Biochemist: An arginine stands out at this site, ringed by greasy and acidic side chains from the starting minibinder. It belongs to our target, large ribosomal subunit protein uL29 from a Planctomycetota bacterium.

The target sequence is: MKELRSMSDKVLNEELKKLREQHFDLRSQTVTEKVTDTSQFSKLRKDIARAQTELSARRIKTAKAGK

The starting binder is: PSLRELVRAYMEAYERGPEARRRVARRIARFFRRHGVDMSEEEVDEAMGVKYEDIRRFAEESGLSEEELEEMMVTAVEALMEYLQ

Folding the sequences together gives this model.
């Protein structure tokens, strides 16, 4: 959360892409073998949700400031 | 109602149609206002709708359960409130 706040939009989009790739990779491991730490899956989902929201919240704040 | 209850209600109302979702968006806007977030019901409905569609698409692609989808949605709305406070 606070760490995301300091990222530029470009860096945050790159981070979001990385998180989605990590989630996909973890899911592939679950299909082919047992996941060794299921809490990693939950953490990735939450981090993805937070990163997506950081981007959209910036747009909302910019739109409200322009009024 | 708690934030989780409002988010769940929004997700359910979304499936019923635009009138139902707008009514829940009004409730969420009141909740937001009590917590220092100034958004109209129209702004809430637009933001929540876009966010739900995005998270639902991710959930479908990833094979998430309804509970996992709800968890992501609640996390997203919490983050939104923190940013706008």
């Amino acid at each position: 959360m606070k760490e995301l706040r300091s990222m530029s939009d470009k860096v945050l989009n790159e981070e979001l892409k990385k998180l989605r790739e990590q989630h996909f990779d973890l899911r592939s491991q679950t299909v082919t073998e047992k996941v060794t730490d299921t809490s990693q899956f939950s953490k990735l989902r939450k981090d993805i949700a937070r990163a997506q929201t950081e981007l959209s919240a910036r747009r909302i704040k910019t739109a409200k400031a322009g009024k | 109602p708690s934030l989780r209850e409002l988010v769940r209600a929004y997700m359910e109302a979304y499936e019923r149609g635009p009138e139902a979702r707008r009514r829940v968006a009004r409730r969420i806007a009141r909740f937001f206002r009590r917590h220092g977030v100034d958004m109209s019901e129209e702004e809430v409905d637009e933001a929540m709708g876009v966010k739900y569609e995005d998270i639902r698409r991710f959930a479908e692609e990833s094979g998430l359960s309804e509970e996992e989808l709800e968890e992501m949605m609640v996390t997203a709305v919490e983050a939104l409130m923190e940013y706008l406070q």

Structural biologist: That is target R45, on a helix that binder helices 3 and 4 lie against. Every structure and outcome here comes from computational prediction, and none is confirmed by experiment.

Biochemist: What does A79V do in binder helix 4?

Structural biologist: It is computed to be unfavorable. Valine keeps alanine's contact with target T53 and adds R50, but binder A76 loses its backbone hydrogen bond to T53. The branched side chain may crowd the helices.

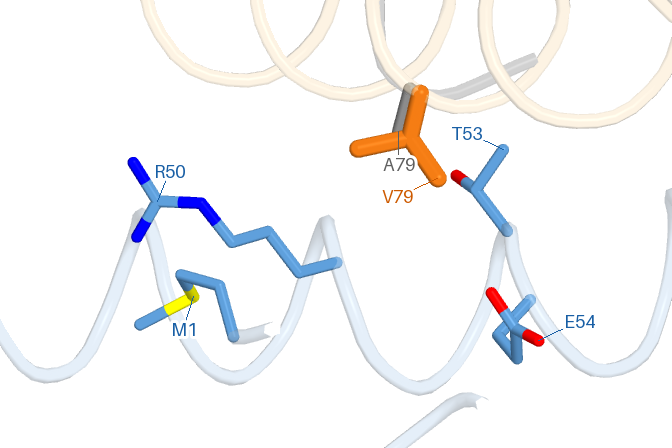
A79V is shown with the old side chain gray, the new one orange, and target R50, T53 and E54 blue. In every panel, a dashed line is a polar contact in that particular model; the discussion ignores those that don't recur across predictions.

Biochemist: And E61G+L84I?

Structural biologist: This pair is also computed to be unfavorable. Glycine gives up a glancing contact with target R27, isoleucine loses leucine's packing against target I60, and binder E71 loses its salt bridge to target K46. Either mutation could be responsible.

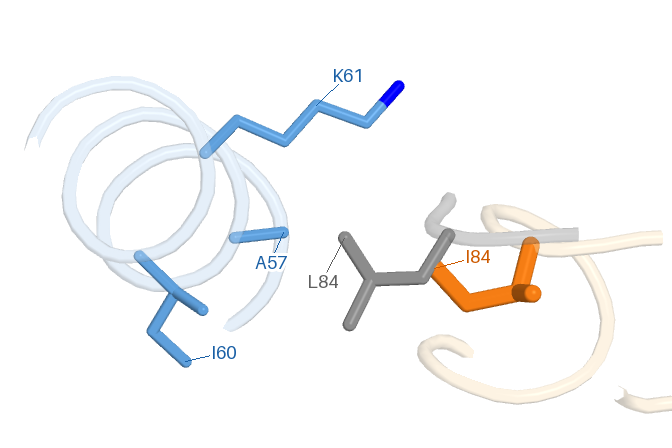
L84I is shown near target A57, I60 and K61.

Biochemist: What about M72F+E82Q in helix 4?

Structural biologist: That candidate is computed to be strongly unfavorable, with no reliable placement on the target. Binder M72 nestles among target R45, I48 and A49, where a rigid ring may not fit. Binder E82 has no lasting contact, but its mutation could contribute.

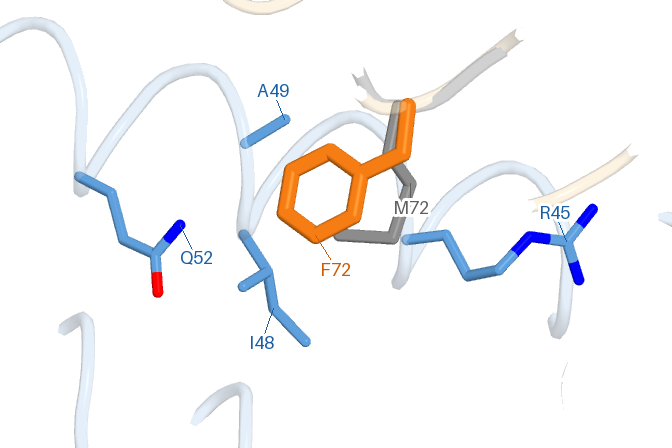
M72F is overlaid on the earlier pose beside target R45, I48, A49 and Q52.

Biochemist: How does Y83R fare?

Structural biologist: It is computed to be neutral, so tyrosine stays. Arginine retains most of the ring's packing and forms a salt bridge with target E54, but repulsion from target R5, R58 and K61 may cancel the gain.

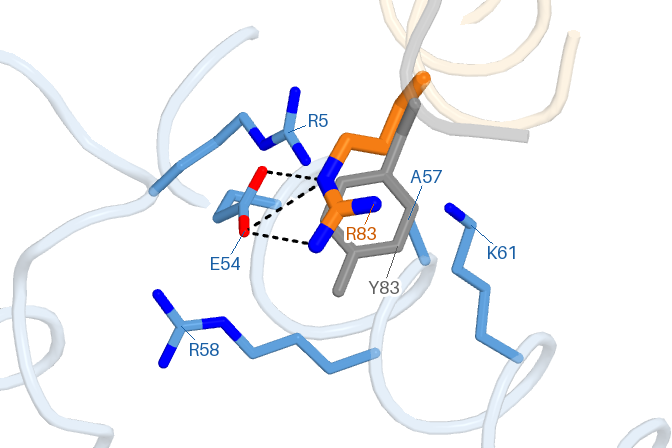
Y83R is shown among target R5, E54, A57, R58 and K61.

Biochemist: And E82G?

Structural biologist: The mutation is computed to be strongly unfavorable, leaving the binder's position uncertain. Contacts don't explain this, since the glutamate has no stable partner on the target. Glycine may loosen helix 4, or the lost negative charge may matter.

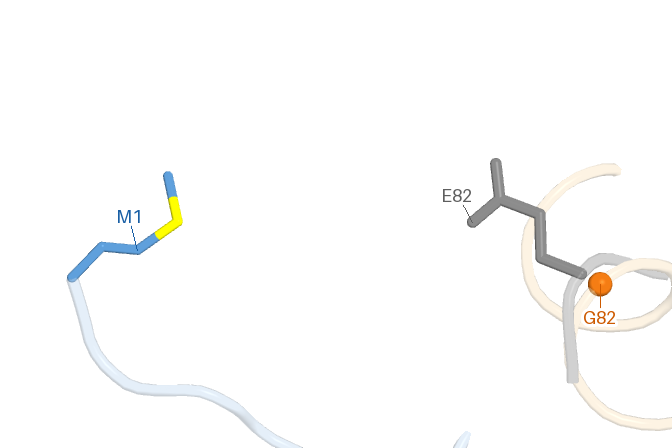
E82G is shown with target M1.

Biochemist: What happens with K51I+D54K in helix 3?

Structural biologist: Together they are computed to be favorable, and this becomes the working design. Binder I51 only grazes target T53 and S56, where lysine made hydrogen bonds, while K54 packs against target Q52, which aspartate hardly reached. Binder E43, I55 and A79 gain packing, while D38, E71 and L80 lose contacts. Better packing may outweigh those losses, though neither mutation can be credited alone.

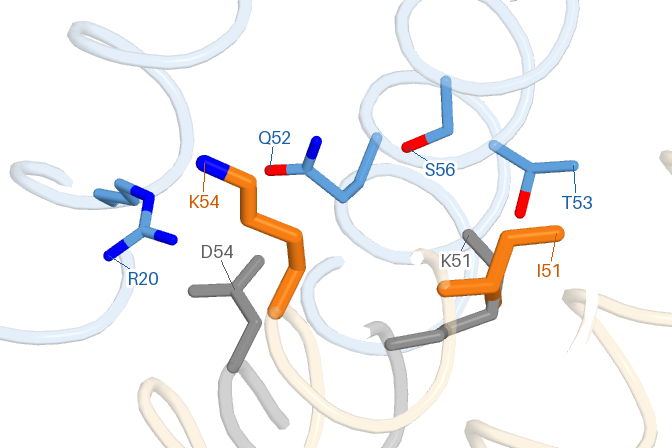
K51I+D54K is shown with target R20, Q52, T53 and S56.

Biochemist: From there, what does A47R+E61N do?

Structural biologist: It is computed to be strongly unfavorable, and no dependable complex emerges. In the working design, A47 brushes target I60 and E61 forms a salt bridge with target R20. Adding a positive charge and removing a negative one may both suit this basic target poorly.

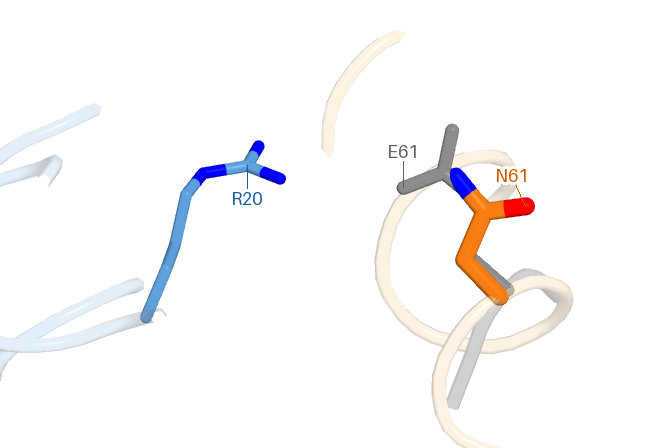
E61N is overlaid on the earlier pose beside target R20.

Biochemist: And E71Q in helix 4?

Structural biologist: That swap is computed to be strongly unfavorable. Glutamine is similar in size but uncharged, and the salt bridge to target R45 disappears. Binder K54 also leaves target Q52, and binder Y83 leaves target R5. Charge seems to matter here.

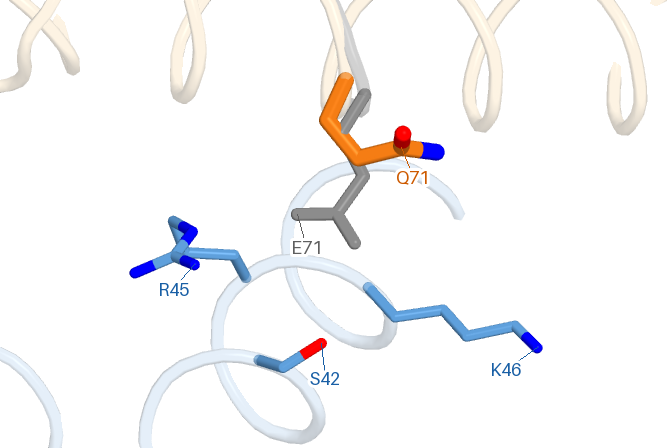
E71Q is shown near target S42, R45 and K46.

Biochemist: What about L64H+E71W?

Structural biologist: The pair is computed to be strongly unfavorable, with no clear docking position. Binder L64, in the loop between helices 3 and 4, rests against target R45, and binder E71 pairs with that arginine's charge. The mutations probably disturb its surroundings.

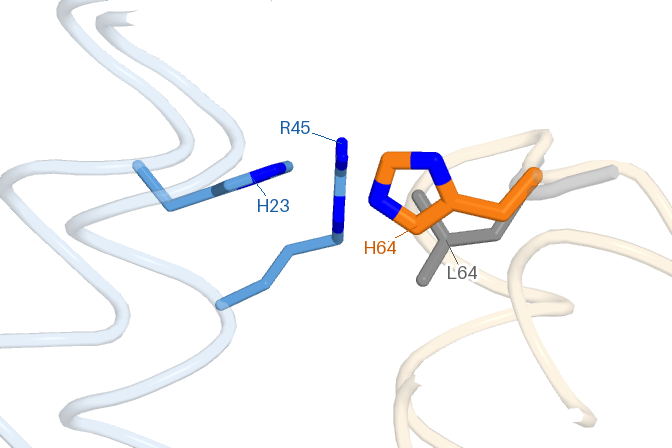
L64H is shown with target H23 and R45.

Biochemist: How does E43W in helix 3 fare?

Structural biologist: It is computed to be favorable and joins the working design. Tryptophan gives up the salt bridge to target K64 but still packs against that lysine and reaches target I60. Covering this nonpolar surface plausibly repays the loss, even as binder Y83 slips away from target R5.

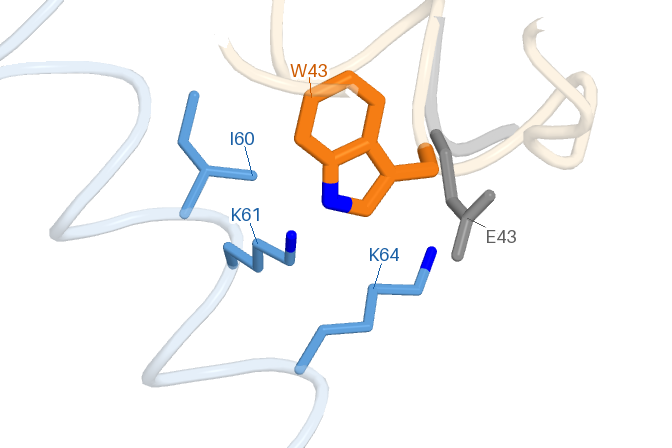
E43W is shown with target I60, K61 and K64.

Biochemist: And A76F?

Structural biologist: This candidate is computed to be strongly unfavorable and cannot be placed with confidence. The alanine, in helix 4, lightly touches target A49 and T53, and the gap is probably too narrow for a ring.

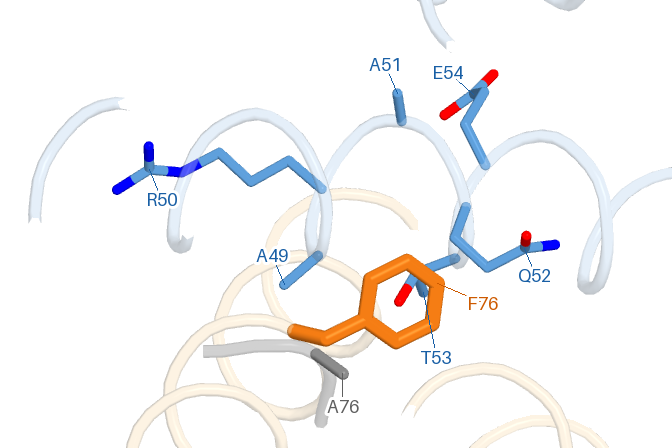
A76F is overlaid on the earlier pose near target A49, Q52 and T53.

Biochemist: What does A47F+F58Q do in helix 3?

Structural biologist: It is computed to be strongly unfavorable, with no settled arrangement. Binder F58 lies against target R20, H23 and I48, and glutamine lacks its broad nonpolar face. Replacing binder A47 with a ring beside target I60 could also hurt.

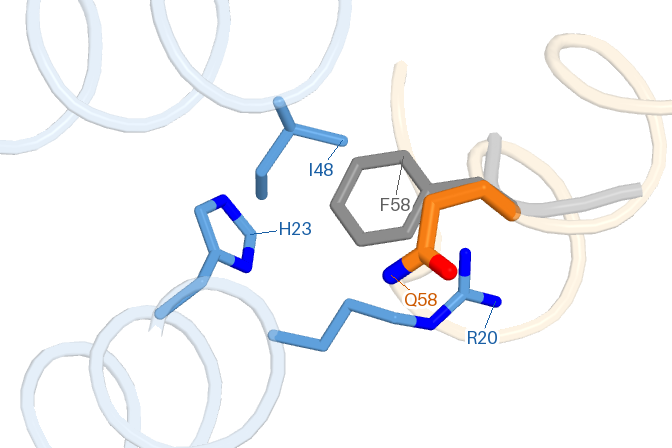
F58Q is overlaid on the earlier pose with target R20, H23 and I48.

Biochemist: And K54P+I55L, in the same helix?

Structural biologist: These are computed to make little difference and are not kept. Proline still contacts target Q52, while leucine keeps target A49 and adds Q52. Binder V50, I51 and E71 gain packing too, perhaps offset by proline's strain on the helix.

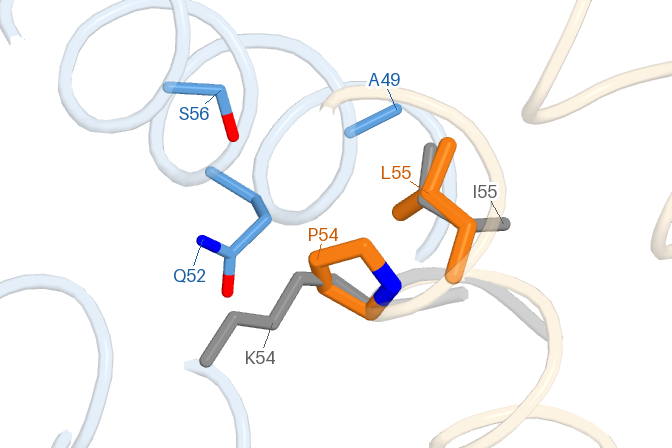
K54P+I55L is shown with target A49, Q52 and S56.

Biochemist: What about E42D+G63R?

Structural biologist: The effect is computed to be neutral, so the working design stands. Neither acid at binder position 42 steadily engages the target, and loop position 63 only skims target R27 as either glycine or arginine.

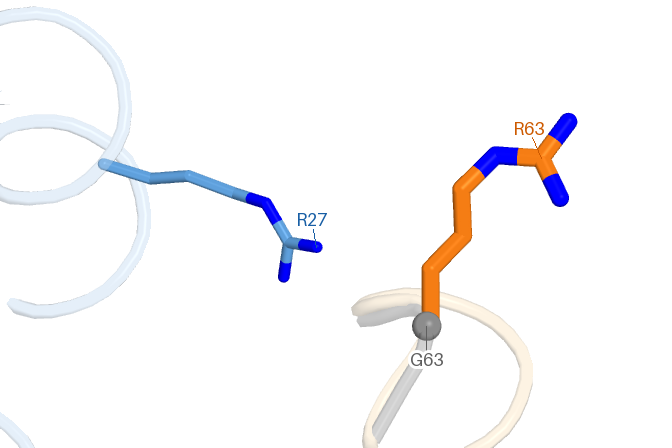
G63R is shown beside target R27.

Biochemist: How does Y83V+L84E fare?

Structural biologist: It is computed to be strongly unfavorable, and the docking becomes unreliable. Binder Y83 spans target E54, A57, R58 and K61, probably beyond valine's reach. Binder L84 has no persistent contact in the working design, though its mutation may share the blame.

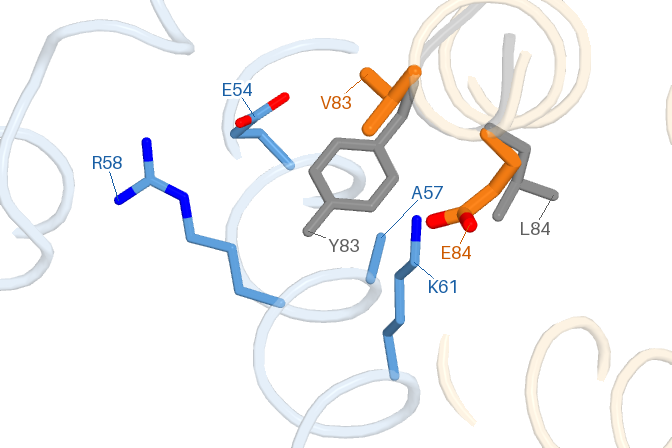
Y83V+L84E is overlaid on the earlier pose with target E54, A57, R58 and K61.

Biochemist: And M72N?

Structural biologist: On its own, it is computed to be strongly unfavorable, giving no trustworthy placement. Short, polar asparagine probably cannot fill methionine's nonpolar seat among target I48, A49 and the stalk of R45.

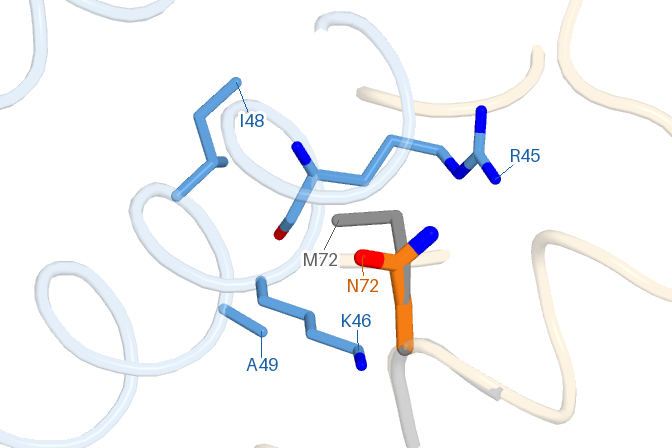
M72N is overlaid on the earlier pose near target R45, I48 and A49.

Biochemist: What does E46I+E71D do?

Structural biologist: The pair is computed to be favorable and is carried forward. Neither new side chain holds a target contact, so the light touch on target I60 and the salt bridge to target R45 both go. Elsewhere, binder W43 gains target A63, and binder Y83 regains target R5. Contacts at the mutated positions don't explain the gain. Unlike glutamine, aspartate keeps the charge at position 71, which may matter more than the bridge, but its effect can't be separated from that of E46I.

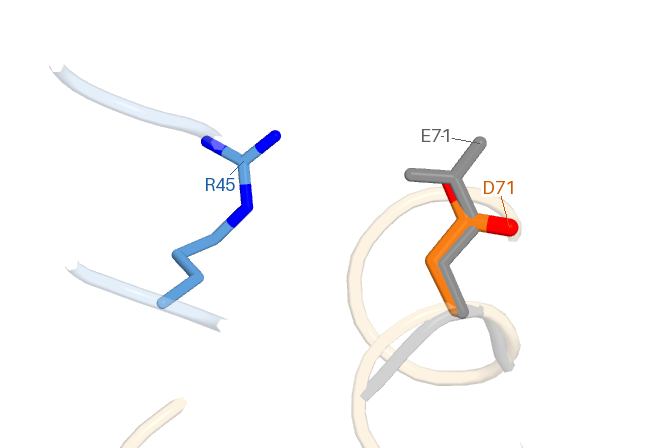
E71D is shown beside target R45.

Biochemist: Which design is best overall?

Structural biologist: The one carrying E43W+E46I+K51I+D54K+E71D. It is computed to be far more favorable than the start, with a confidently predicted interface.

Its sequence is: PSLRELVRAYMEAYERGPEARRRVARRIARFFRRHGVDMSEEWVDIAMGVIYEKIRRFAEESGLSEEELEDMMVTAVEALMEYLQ

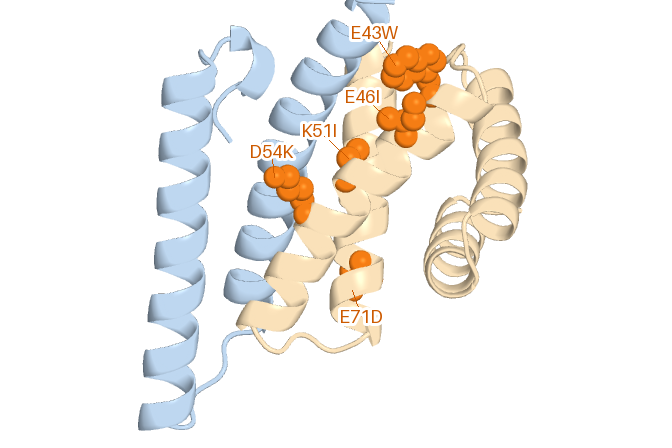
The final complex shows the target in pale blue and the binder in pale orange, with side chains that differ from the start as orange spheres.

Biochemist: So what does this target want from a binder?

Structural biologist: The predictions favor broad nonpolar packing along its helices. In binder helix 3, aromatic W43 covers target I60, A63, K64 and K67, and aromatic F58 meets target R20, H23 and I48. Between them, K54 and I55 rest on target Q52 and A49 and tolerate some substitution. In helix 4, flexible, greasy M72 sits against target R45, I48 and A49, compact T75 and A79 lie along target R50, and position 83 accepts a long side chain, tyrosine or arginine. Binder L64 and acidic E68 flank target R45, while the backbone of binder S62 hydrogen bonds to target R27.

The predictions also favor an acid at binder position 71, even without a direct salt bridge. They disfavor added bulk at 76 and 79, a short polar residue at 72, and glycine at 82.